# Mutating a nanobody against an FeS cluster biogenesis protein

The target was an FeS cluster biogenesis domain-containing protein from Actinomycetota, possibly a single domain of it.

Target: MDTDTAVLTVTPKAARKAHALAEKEGRPDAALRLRVVAGGCSGFSYELSFTDAPEPDDHVIEVEGFRVLVDPRSAPIVRGSTLEFNDALLGGGLKVLNPQATHECACGESFSI

Starting nanobody, numbered sequentially rather than by an antibody scheme: QVQLVESGGGLVRTGGSLRLSCAASGSTSKRSSMKWYRQAPGLQREWIATIGRKRPASYASSVEGRFTGSRENEETVYLYLNNLEPEDTAVYYCEVFNPDEDEDYWGQGTQVTVSS

In silico complex, binder last:
């Protein structure tokens, strides 16, 4: 395995669905920001939000013309993760699959490494 | 329902140029981005360009610098194909996602053939 593992892999389906959600909110040119925040029952959780203003030091992942941003503090925590879209659950949606996560809360809203 | 019609394909020599167009009609959201894909024989469909509303167009690395996308209006986009190579031979499709119906719409495609 090379030493330069990608910060985040975004599947084409996730990019298309995220782009569609941004369009539905009236923000077709926005990017999706993935941020790891402290909180939840297991210590960390993911925060997804739309923004029109990337920061200069963001990690930018572009798939099919849609940008996903990861701030420098979140990048090491999510490195190697995949952002996918899953509609197998009621209220499903964008999911982060993080190989570094060793435990996830039963509620599914938090994780630890 | 959305109907997409691609046009402008044809046979050209290496180094030639074409302009493709995609016209959307029906109950299209005027906020949607329109995208171009292509599919060469025996290969998977490949994304090549996204034509947004306010941002500059985005391109796959395989076509950047040679292809230029533009929007004429809410329903019509173009893709200018320049310096064509035999490897650009494919059926070219446009696509739009309608967020109100949660559906992707595709045209039937237009054939581009580049001879050596």
């Amino acid at each position: 395995m090379d030493t330069d593992t990608a910060v985040l892999t975004v599947t084409p389906k996730a990019a298309r669905k995220a782009h569609a959600l941004a369009e539905k909110e009236g923000r077709p040119d926005a990017a999706l920001r993935l941020r790891v925040v402290a909180g939840g029952c297991s210590g960390f959780s993911y925060e997804l939000s739309f923004t029109d203003a990337p920061e200069p030091d963001d990690h930018v992942i572009e798939v099919e013309g849609f940008r996903v941003l990861v701030d420098p503090r979140s990048a090491p925590i999510v490195r190697g993760s995949t952002l996918e879209f899953n509609d197998a659950l009621l209220g499903g949606g964008l999911k982060v699959l993080n190989p570094q996560a060793t435990h996830e809360c039963a509620c599914g809203e938090s994780f630890s490494i | 329902q959305v109907q997409l019609v691609e046009s402008g394909g044809g046979l050209v020599r290496t180094g030639g140029s074409l302009r493709l167009s995609c016209a959307a009609s029906g109950s299209t959201s005027k906020r949607s981005s329109m995208k171009w894909y292509r599919q060469a024989p025996g290969l998977q469909r490949e994304w090549i360009a996204t034509i947004g509303r306010k941002r500059p167009a985005s391109y796959a690395s395989s076509v950047e610098g040679r292809f230029t996308g533009s929007r004429e209006n809410e329903e019509t986009v173009y893709l200018y194909l320049n310096n064509l190579e035999p490897e650009d031979t494919a059926v070219y499709y446009c696509e739009v996602f309608n967020p109100d119906e949660d559906e992707d719409y595709w045209g039937q495609g237009t054939q581009v053939t580049v001879s050596s």

All structures and binding outcomes here were computed, and none was measured.

## CDR2 and the end of CDR3

The first variant combined G52F, K54R and D104Y. The binder's Gly52 had grazed target Asp29, Lys54 had a backbone hydrogen bond to it, and Asp104 had no steady partner. Engagement was predicted to improve, and this became the reference, the design to beat. Phe52 packed on target Gly65, while Tyr104 lay against target Arg16 and hydrogen-bonded to its backbone. Arg54 only brushed Asp29, and binder Asp102 gained a salt bridge to target Lys24. The rings probably filled unused space, though no mutation could be credited alone.

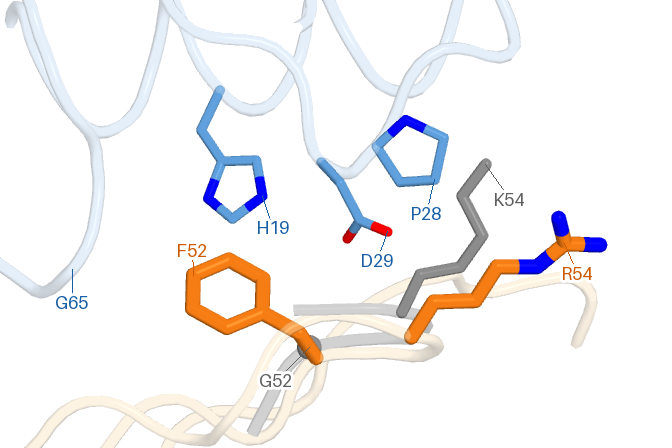
G52F and K54R near target His19, Pro28, Asp29 and Gly65, with old side chains gray, new ones orange and target residues blue. Each close-up shows one of several predicted models, with close polar atoms joined by dashes; only those that persist from model to model count as bonds in the text.

Next came S32M, S58T and Y104F. Ser32 had packed on target Glu23 and Pro28, Ser58 had hydrogen-bonded to target Glu62, and Tyr104 had held Arg16. The variant was predicted to bind less avidly than the reference. Met32 and Thr58 made only glancing contact, and Phe104 packed on target Ala20 instead. The lost hydrogen bonds may have been the cost.

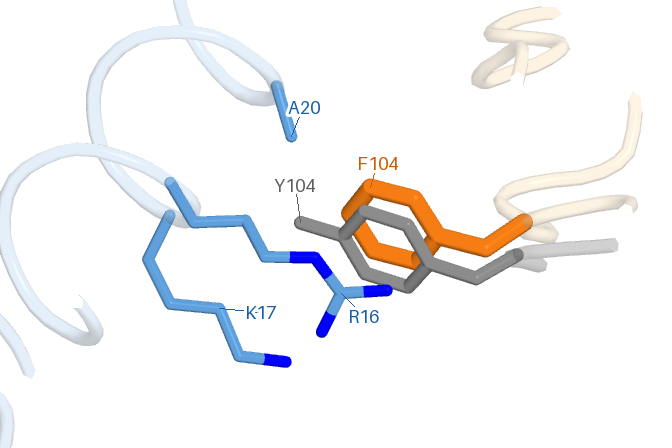
Y104F beside target Arg16, Lys17 and Ala20.

R54K, E101D and Y104D changed a residue brushing target Asp29, one with no steady contact, and the tyrosine on target Arg16. The computed call was worse. Asp104 formed a salt bridge with Arg16, but Lys54 and Asp101 had no lasting partners, and binder Phe97 left target Lys24. An exposed ion pair, competing with water, may have been a poor trade for the tyrosine.

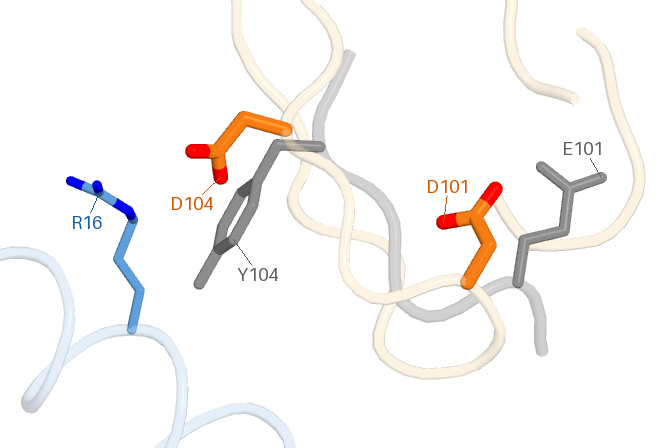
Y104D and E101D with target Arg16, the old binder laid onto the new pose.

## CDR1 and CDR3 against the target helix

S33N, K35N and F97V came together. Ser33 had hydrogen-bonded to target His19 and Glu23, Lys35 had sat near the like charge of target Arg16, and Phe97 had covered target Ala20, Glu23 and Lys24. Predicted binding was far weaker. No reliable pose emerged, so there were no new contacts to read, but valine plausibly covered too little of the helix.

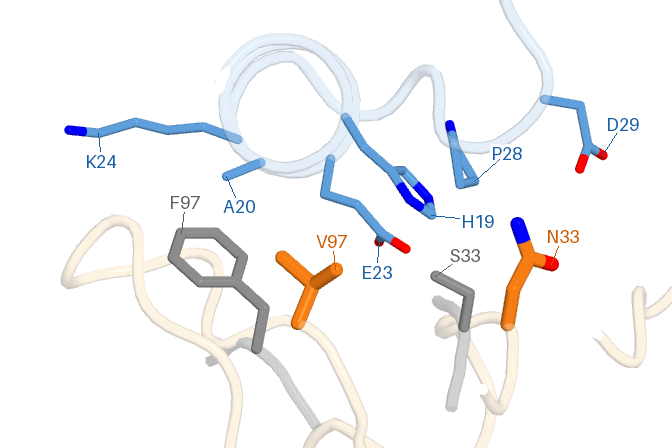
F97V and S33N with target His19, Ala20, Glu23 and Lys24.

S33Q, F52T and F97N altered the same serine and phenylalanine on the helix, plus the ring on target Gly65. In silico, this looked like a large downgrade, again without a trustworthy pose. Both variants had enlarged Ser33 and removed the Phe97 ring, so either change could have been responsible.

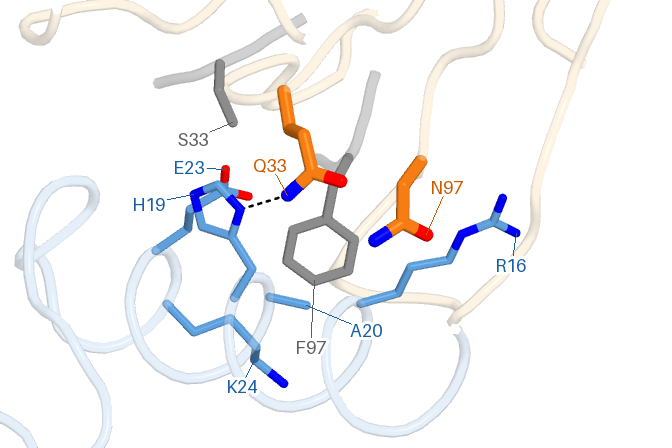
S33Q and F97N with target His19, Ala20, Glu23 and Lys24.

S32P, S33G and Y104F replaced both CDR1 serines touching target Glu23 and the tyrosine bonded to target Arg16. Engagement was expected to suffer. Pro32 had no steady contact, Gly33 hardly reached Glu23, and Phe104 packed on Arg16 without the hydrogen bond. Stripping away the hydroxyls probably cost useful polar contacts.

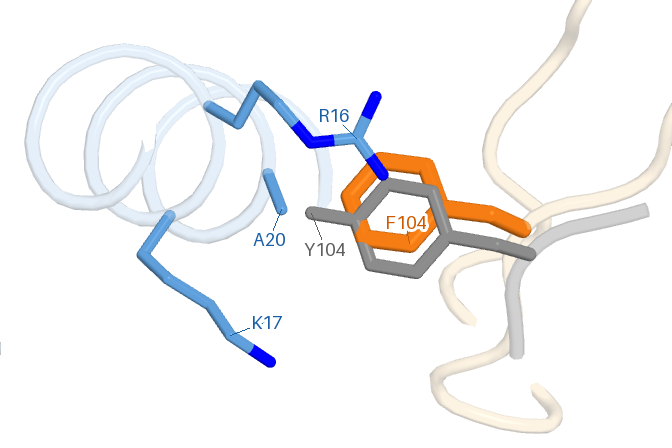
Y104F with target Arg16, Lys17 and Ala20.

In F52Y, F97T and P99V, the outgoing Phe52 had rested on target Gly65, while Phe97 and Pro99 had shared the helix around target Glu23 and Lys24. Modelled binding was less avid than the reference's. Tyr52 hydrogen-bonded to the Gly65 backbone and Val99 packed on the helix, but Thr97 merely grazed target Ala20. Binder Asp102 switched from Lys24 to target Lys17. Losing the broad ring at 97 was a plausible cause.

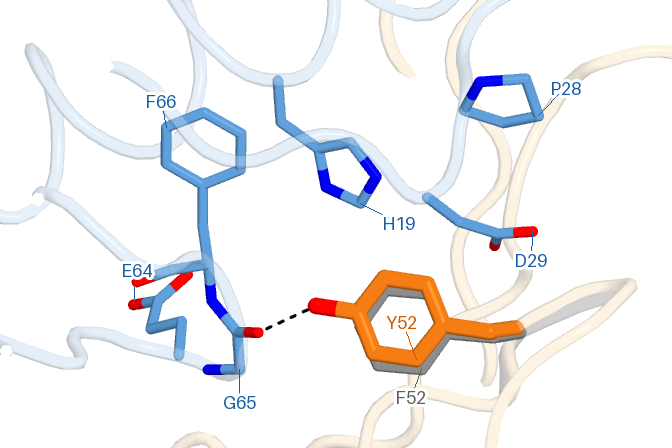
F52Y with target His19, Asp29 and Gly65.

## CDR2 and its neighbours along the target loops

R53V was tried alone, replacing an arginine that scarcely touched target Asp29. The prediction came out better, and this became the reference. Val53 packed on target Pro28, and the backbones of both Val53 and binder Arg55 hydrogen-bonded to Asp29. A compact nonpolar side chain apparently suited the proline ring and let CDR2 settle, despite the loss of a positive charge near an acid.

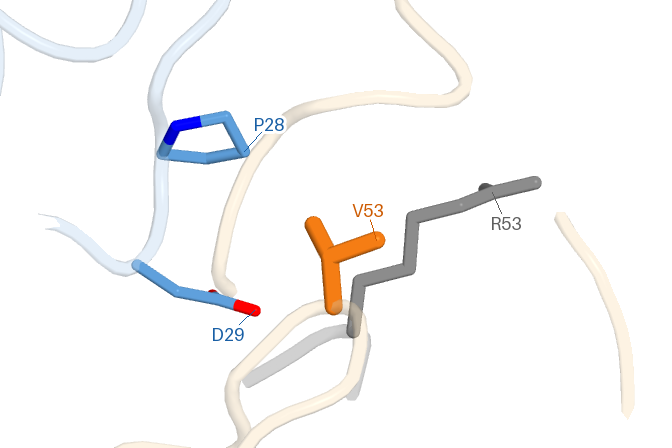
R53V beside target Pro28 and Asp29.

R31Y, K35H and R55W followed. Arg31 had skimmed target Glu23 and Pro28, and Lys35 now had a salt bridge to target Glu64. Arg55 had held Asp29 and packed on target Arg67 despite their like charges. The variant was predicted to be a much less potent binder. Trp55 kept those contacts and added target Pro54, His35 packed on target His19, and Tyr31 found no partner. The salt bridge, Ser33's hydrogen bonds and Phe52's packing on His19 all disappeared, probably outweighing the tryptophan's extra reach.

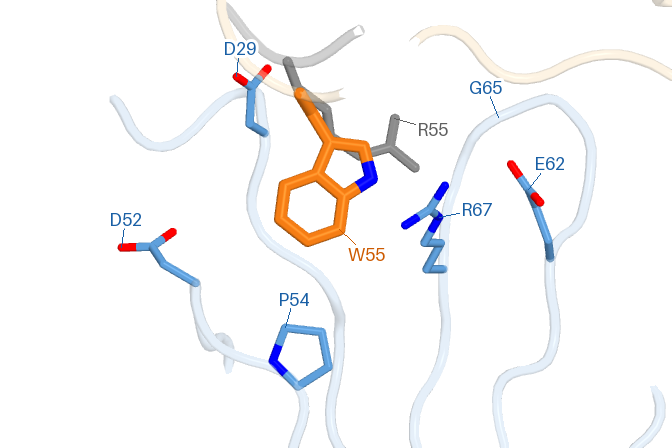
R55W with target Asp29, Pro54 and Arg67.

V53R, R54K and Y104D restored three starting residues. Val53 had packed on target Pro28, it and Arg54 had backbone bonds to target Asp29, and Tyr104 had bonded to target Arg16. The calculation showed a steep downgrade. Arg53 still touched Pro28 and Asp104 paired with Arg16, but positions 53 to 55 lost their backbone bonds to Asp29, and binder Phe97 and Asp102 left target Lys24. Both loops appeared to have loosened.

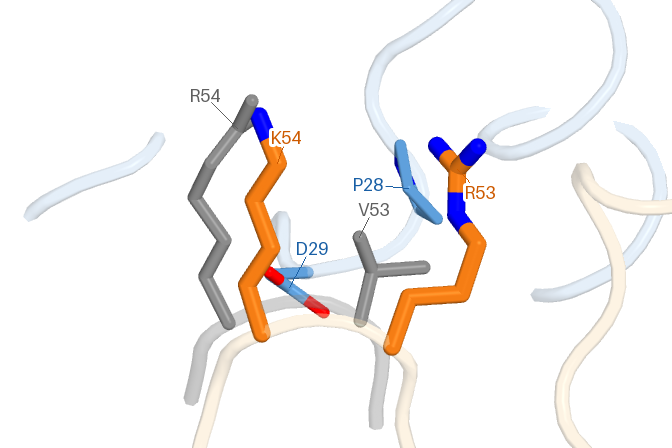
V53R and R54K beside target Pro28 and Asp29.

F52W, S58A and D102Y replaced the ring on target His19 and Gly65, the hydrogen bond to target Glu62 and the salt bridge to target Lys24. Predicted engagement was impaired. Trp52 spread onto target Pro28, Asp29 and Phe66, but Ala58 made only slight contact, and Tyr102 packed on Lys24 while binder Phe97 lost it. More packing seemingly did not repay the missing polar interactions.

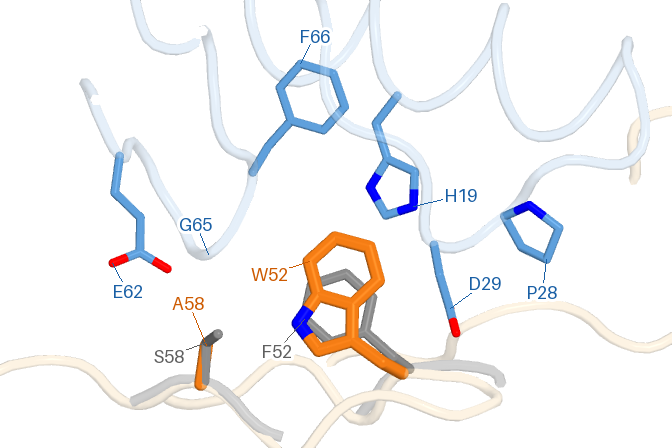
F52W and S58A with target His19, Pro28, Asp29, Glu62, Gly65 and Phe66.

V53R, D100S and Y104P changed the valine on target Pro28 and Asp29, an aspartate with no steady contact, and the tyrosine on target Arg16. This variant was expected to bind far less avidly. Arg53 only grazed Asp29, and neither Ser100 nor Pro104 engaged. Binder Ser32 gained a hydrogen bond to target Glu23, but Arg55 lost its backbone bond and Pro99 left the helix, again suggesting poorer seating of both loops.

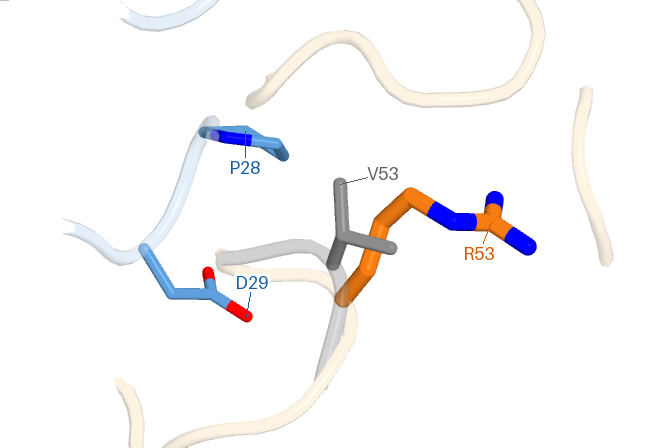
V53R with target Pro28 and Asp29.

F52H, R55K and S58I all lay in CDR2, where the old residues had touched target His19 and Gly65, Asp29 and Arg67, and Glu62, respectively. The computed verdict was far worse. His52 and Lys55 contacted only Asp29, Ile58 packed on Glu62 and Gly65 without a hydrogen bond, and binder Ser33 lost its bond to target Glu23. CDR2's narrower reach may have contributed.

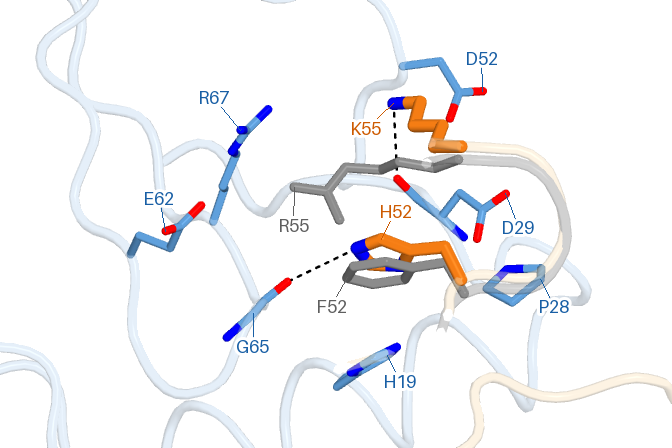
R55K and F52H with target His19, Asp29, Gly65 and Arg67.

## CDR3 beside Arg16 and Lys24 of the target

Y104D on its own replaced the tyrosine hydrogen-bonded to the backbone of target Arg16. The predicted loss of binding was large. Asp104 found no steady partner, and over in CDR2, Arg55 lost its backbone bond to target Asp29 and its packing on target Arg67. The tyrosine probably helped steady the whole pose, which aspartate seemed unable to do even in the earlier variants where it paired with Arg16.

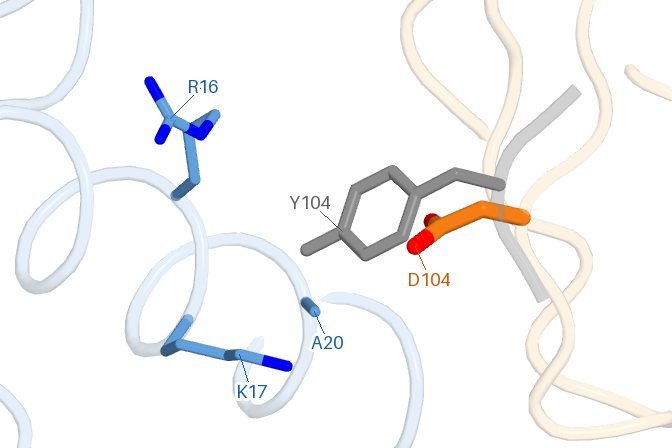
Y104D near target Arg16, Lys17 and Ala20.

P99L replaced the proline packed on target Glu23 and Lys24. In silico, it was a downgrade. Leu99 kept only Lys24, so proline's compact shape, and perhaps its stiffening of the loop, seemed a better fit.

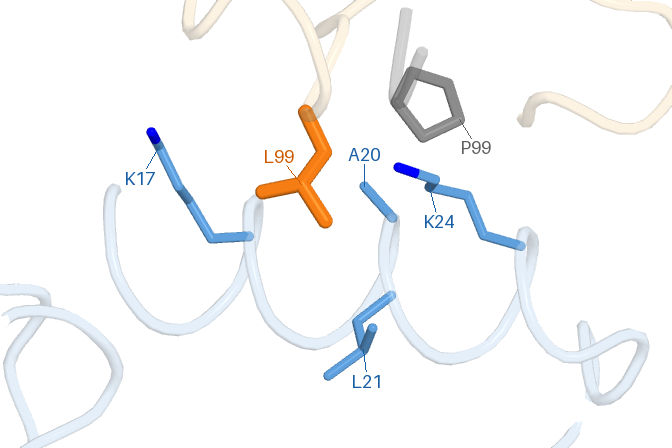
P99L with target Ala20, Leu21 and Lys24, the old binder laid onto the new pose.

## CDR1 and CDR2 around target Pro28

S32N changed a serine that by now only brushed target Glu23. Engagement was predicted to stay about the same. Asn32 touched Glu23 just as lightly, as might be expected of a small polar swap at the rim.

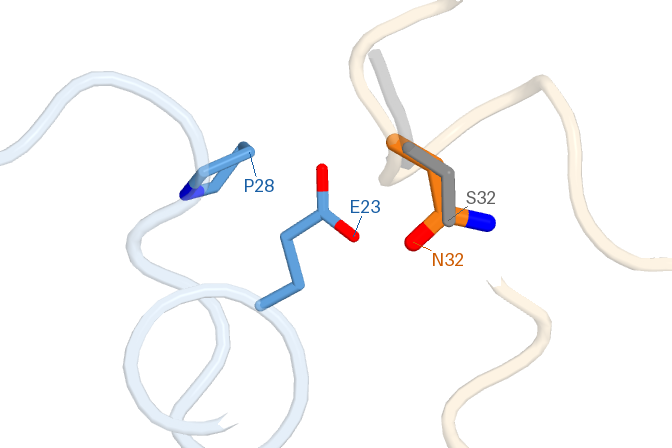
S32N beside target Glu23 and Pro28.

T28V, S29G and R31K altered the binder's Thr28 and Ser29, which had no steady contacts, and Arg31, which skimmed target Glu23 and Pro28. The variant was predicted to bind more avidly and became the reference. The new residues touched no more than the old, while binder Ser32 packed on Glu23 and Ser33 lost a hydrogen bond to it. The contacts did not explain the gain.

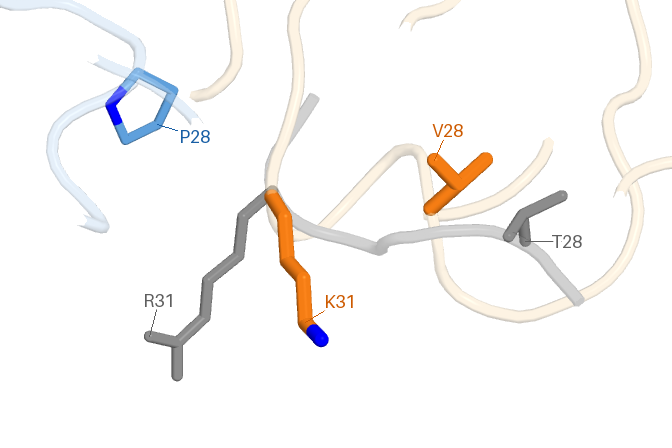
R31K and T28V with target Pro28.

F52Y, R54H and R55Q changed residues that all touched target Asp29. Phe52 had also packed on target His19 and Gly65, and Arg55 had reached the Gly65 backbone and target Arg67. The modelled result was far worse. All still touched Asp29, Tyr52 hydrogen-bonded to the Gly65 backbone, and binder Lys35 gained a bond to His19. However, Tyr52 left His19 and Gln55 reached neither Gly65 nor Arg67. That shorter reach, or the loss of positive charge near an acidic surface, may have been responsible.

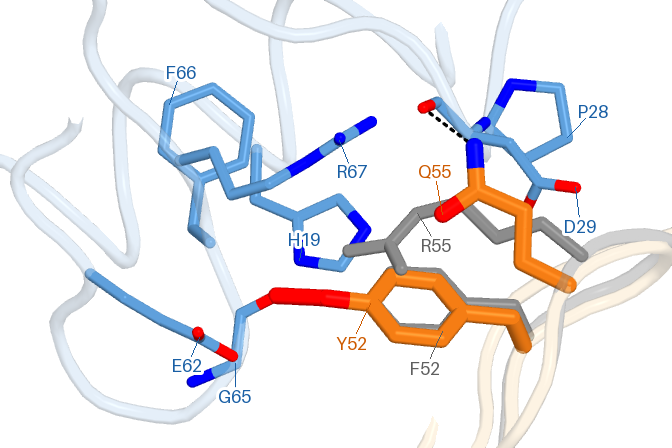
F52Y and R55Q with target His19, Asp29, Gly65 and Arg67.

## The complex as a whole

The best design carried T28V, S29G, R31K, G52F, R53V, K54R and D104Y. It was predicted to bind far better than the starting nanobody, with a confidently modelled interface.

Final sequence: QVQLVESGGGLVRTGGSLRLSCAASGSVGKKSSMKWYRQAPGLQREWIATIFVRRPASYASSVEGRFTGSRENEETVYLYLNNLEPEDTAVYYCEVFNPDEDEYYWGQGTQVTVSS

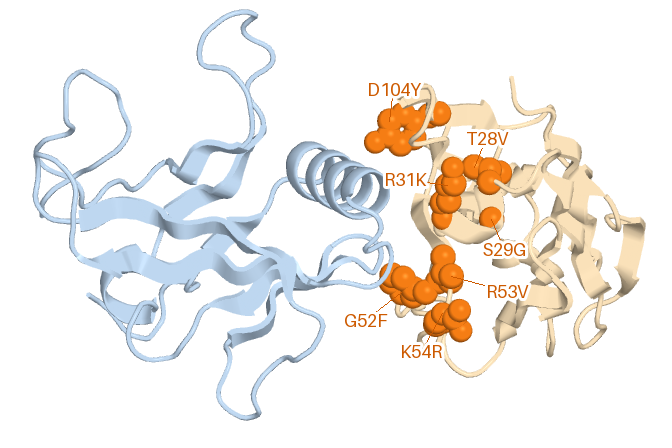
The final complex, with the target pale blue, the binder pale orange and side chains that differ from the start as orange spheres.

## What this target wants

The predictions favored a binder that gripped both the target helix from Arg16 to Lys24 and the loops around Asp29 and Gly65. Single mutations gave the clearest evidence: a compact nonpolar Val53 against target Pro28, Tyr104 reaching the backbone of target Arg16, and a rigid Pro99 on target Glu23 and Lys24. Arginine at 53, aspartate at 104 and leucine at 99 were disfavored, while position 32 tolerated asparagine.

Combined mutations suggested, less firmly, keeping phenylalanine at 52 and 97 for packing, small hydroxyl side chains at 33 and 58 for target His19 and Glu62, an acid at 102 for target Lys24, and a long arginine at 55 spanning target Asp29, Gly65 and Arg67. The binder's Tyr37, Trp47 and Thr50 around target Glu64, and its Glu95 paired with target Arg16, also carried the interface but were never varied.

The predictions argued against loosening the backbone bonds between binder positions 53 to 55 and target Asp29, trading hydrogen bonds for bulk, or choosing a side chain simply because its charge opposed that of a nearby target residue.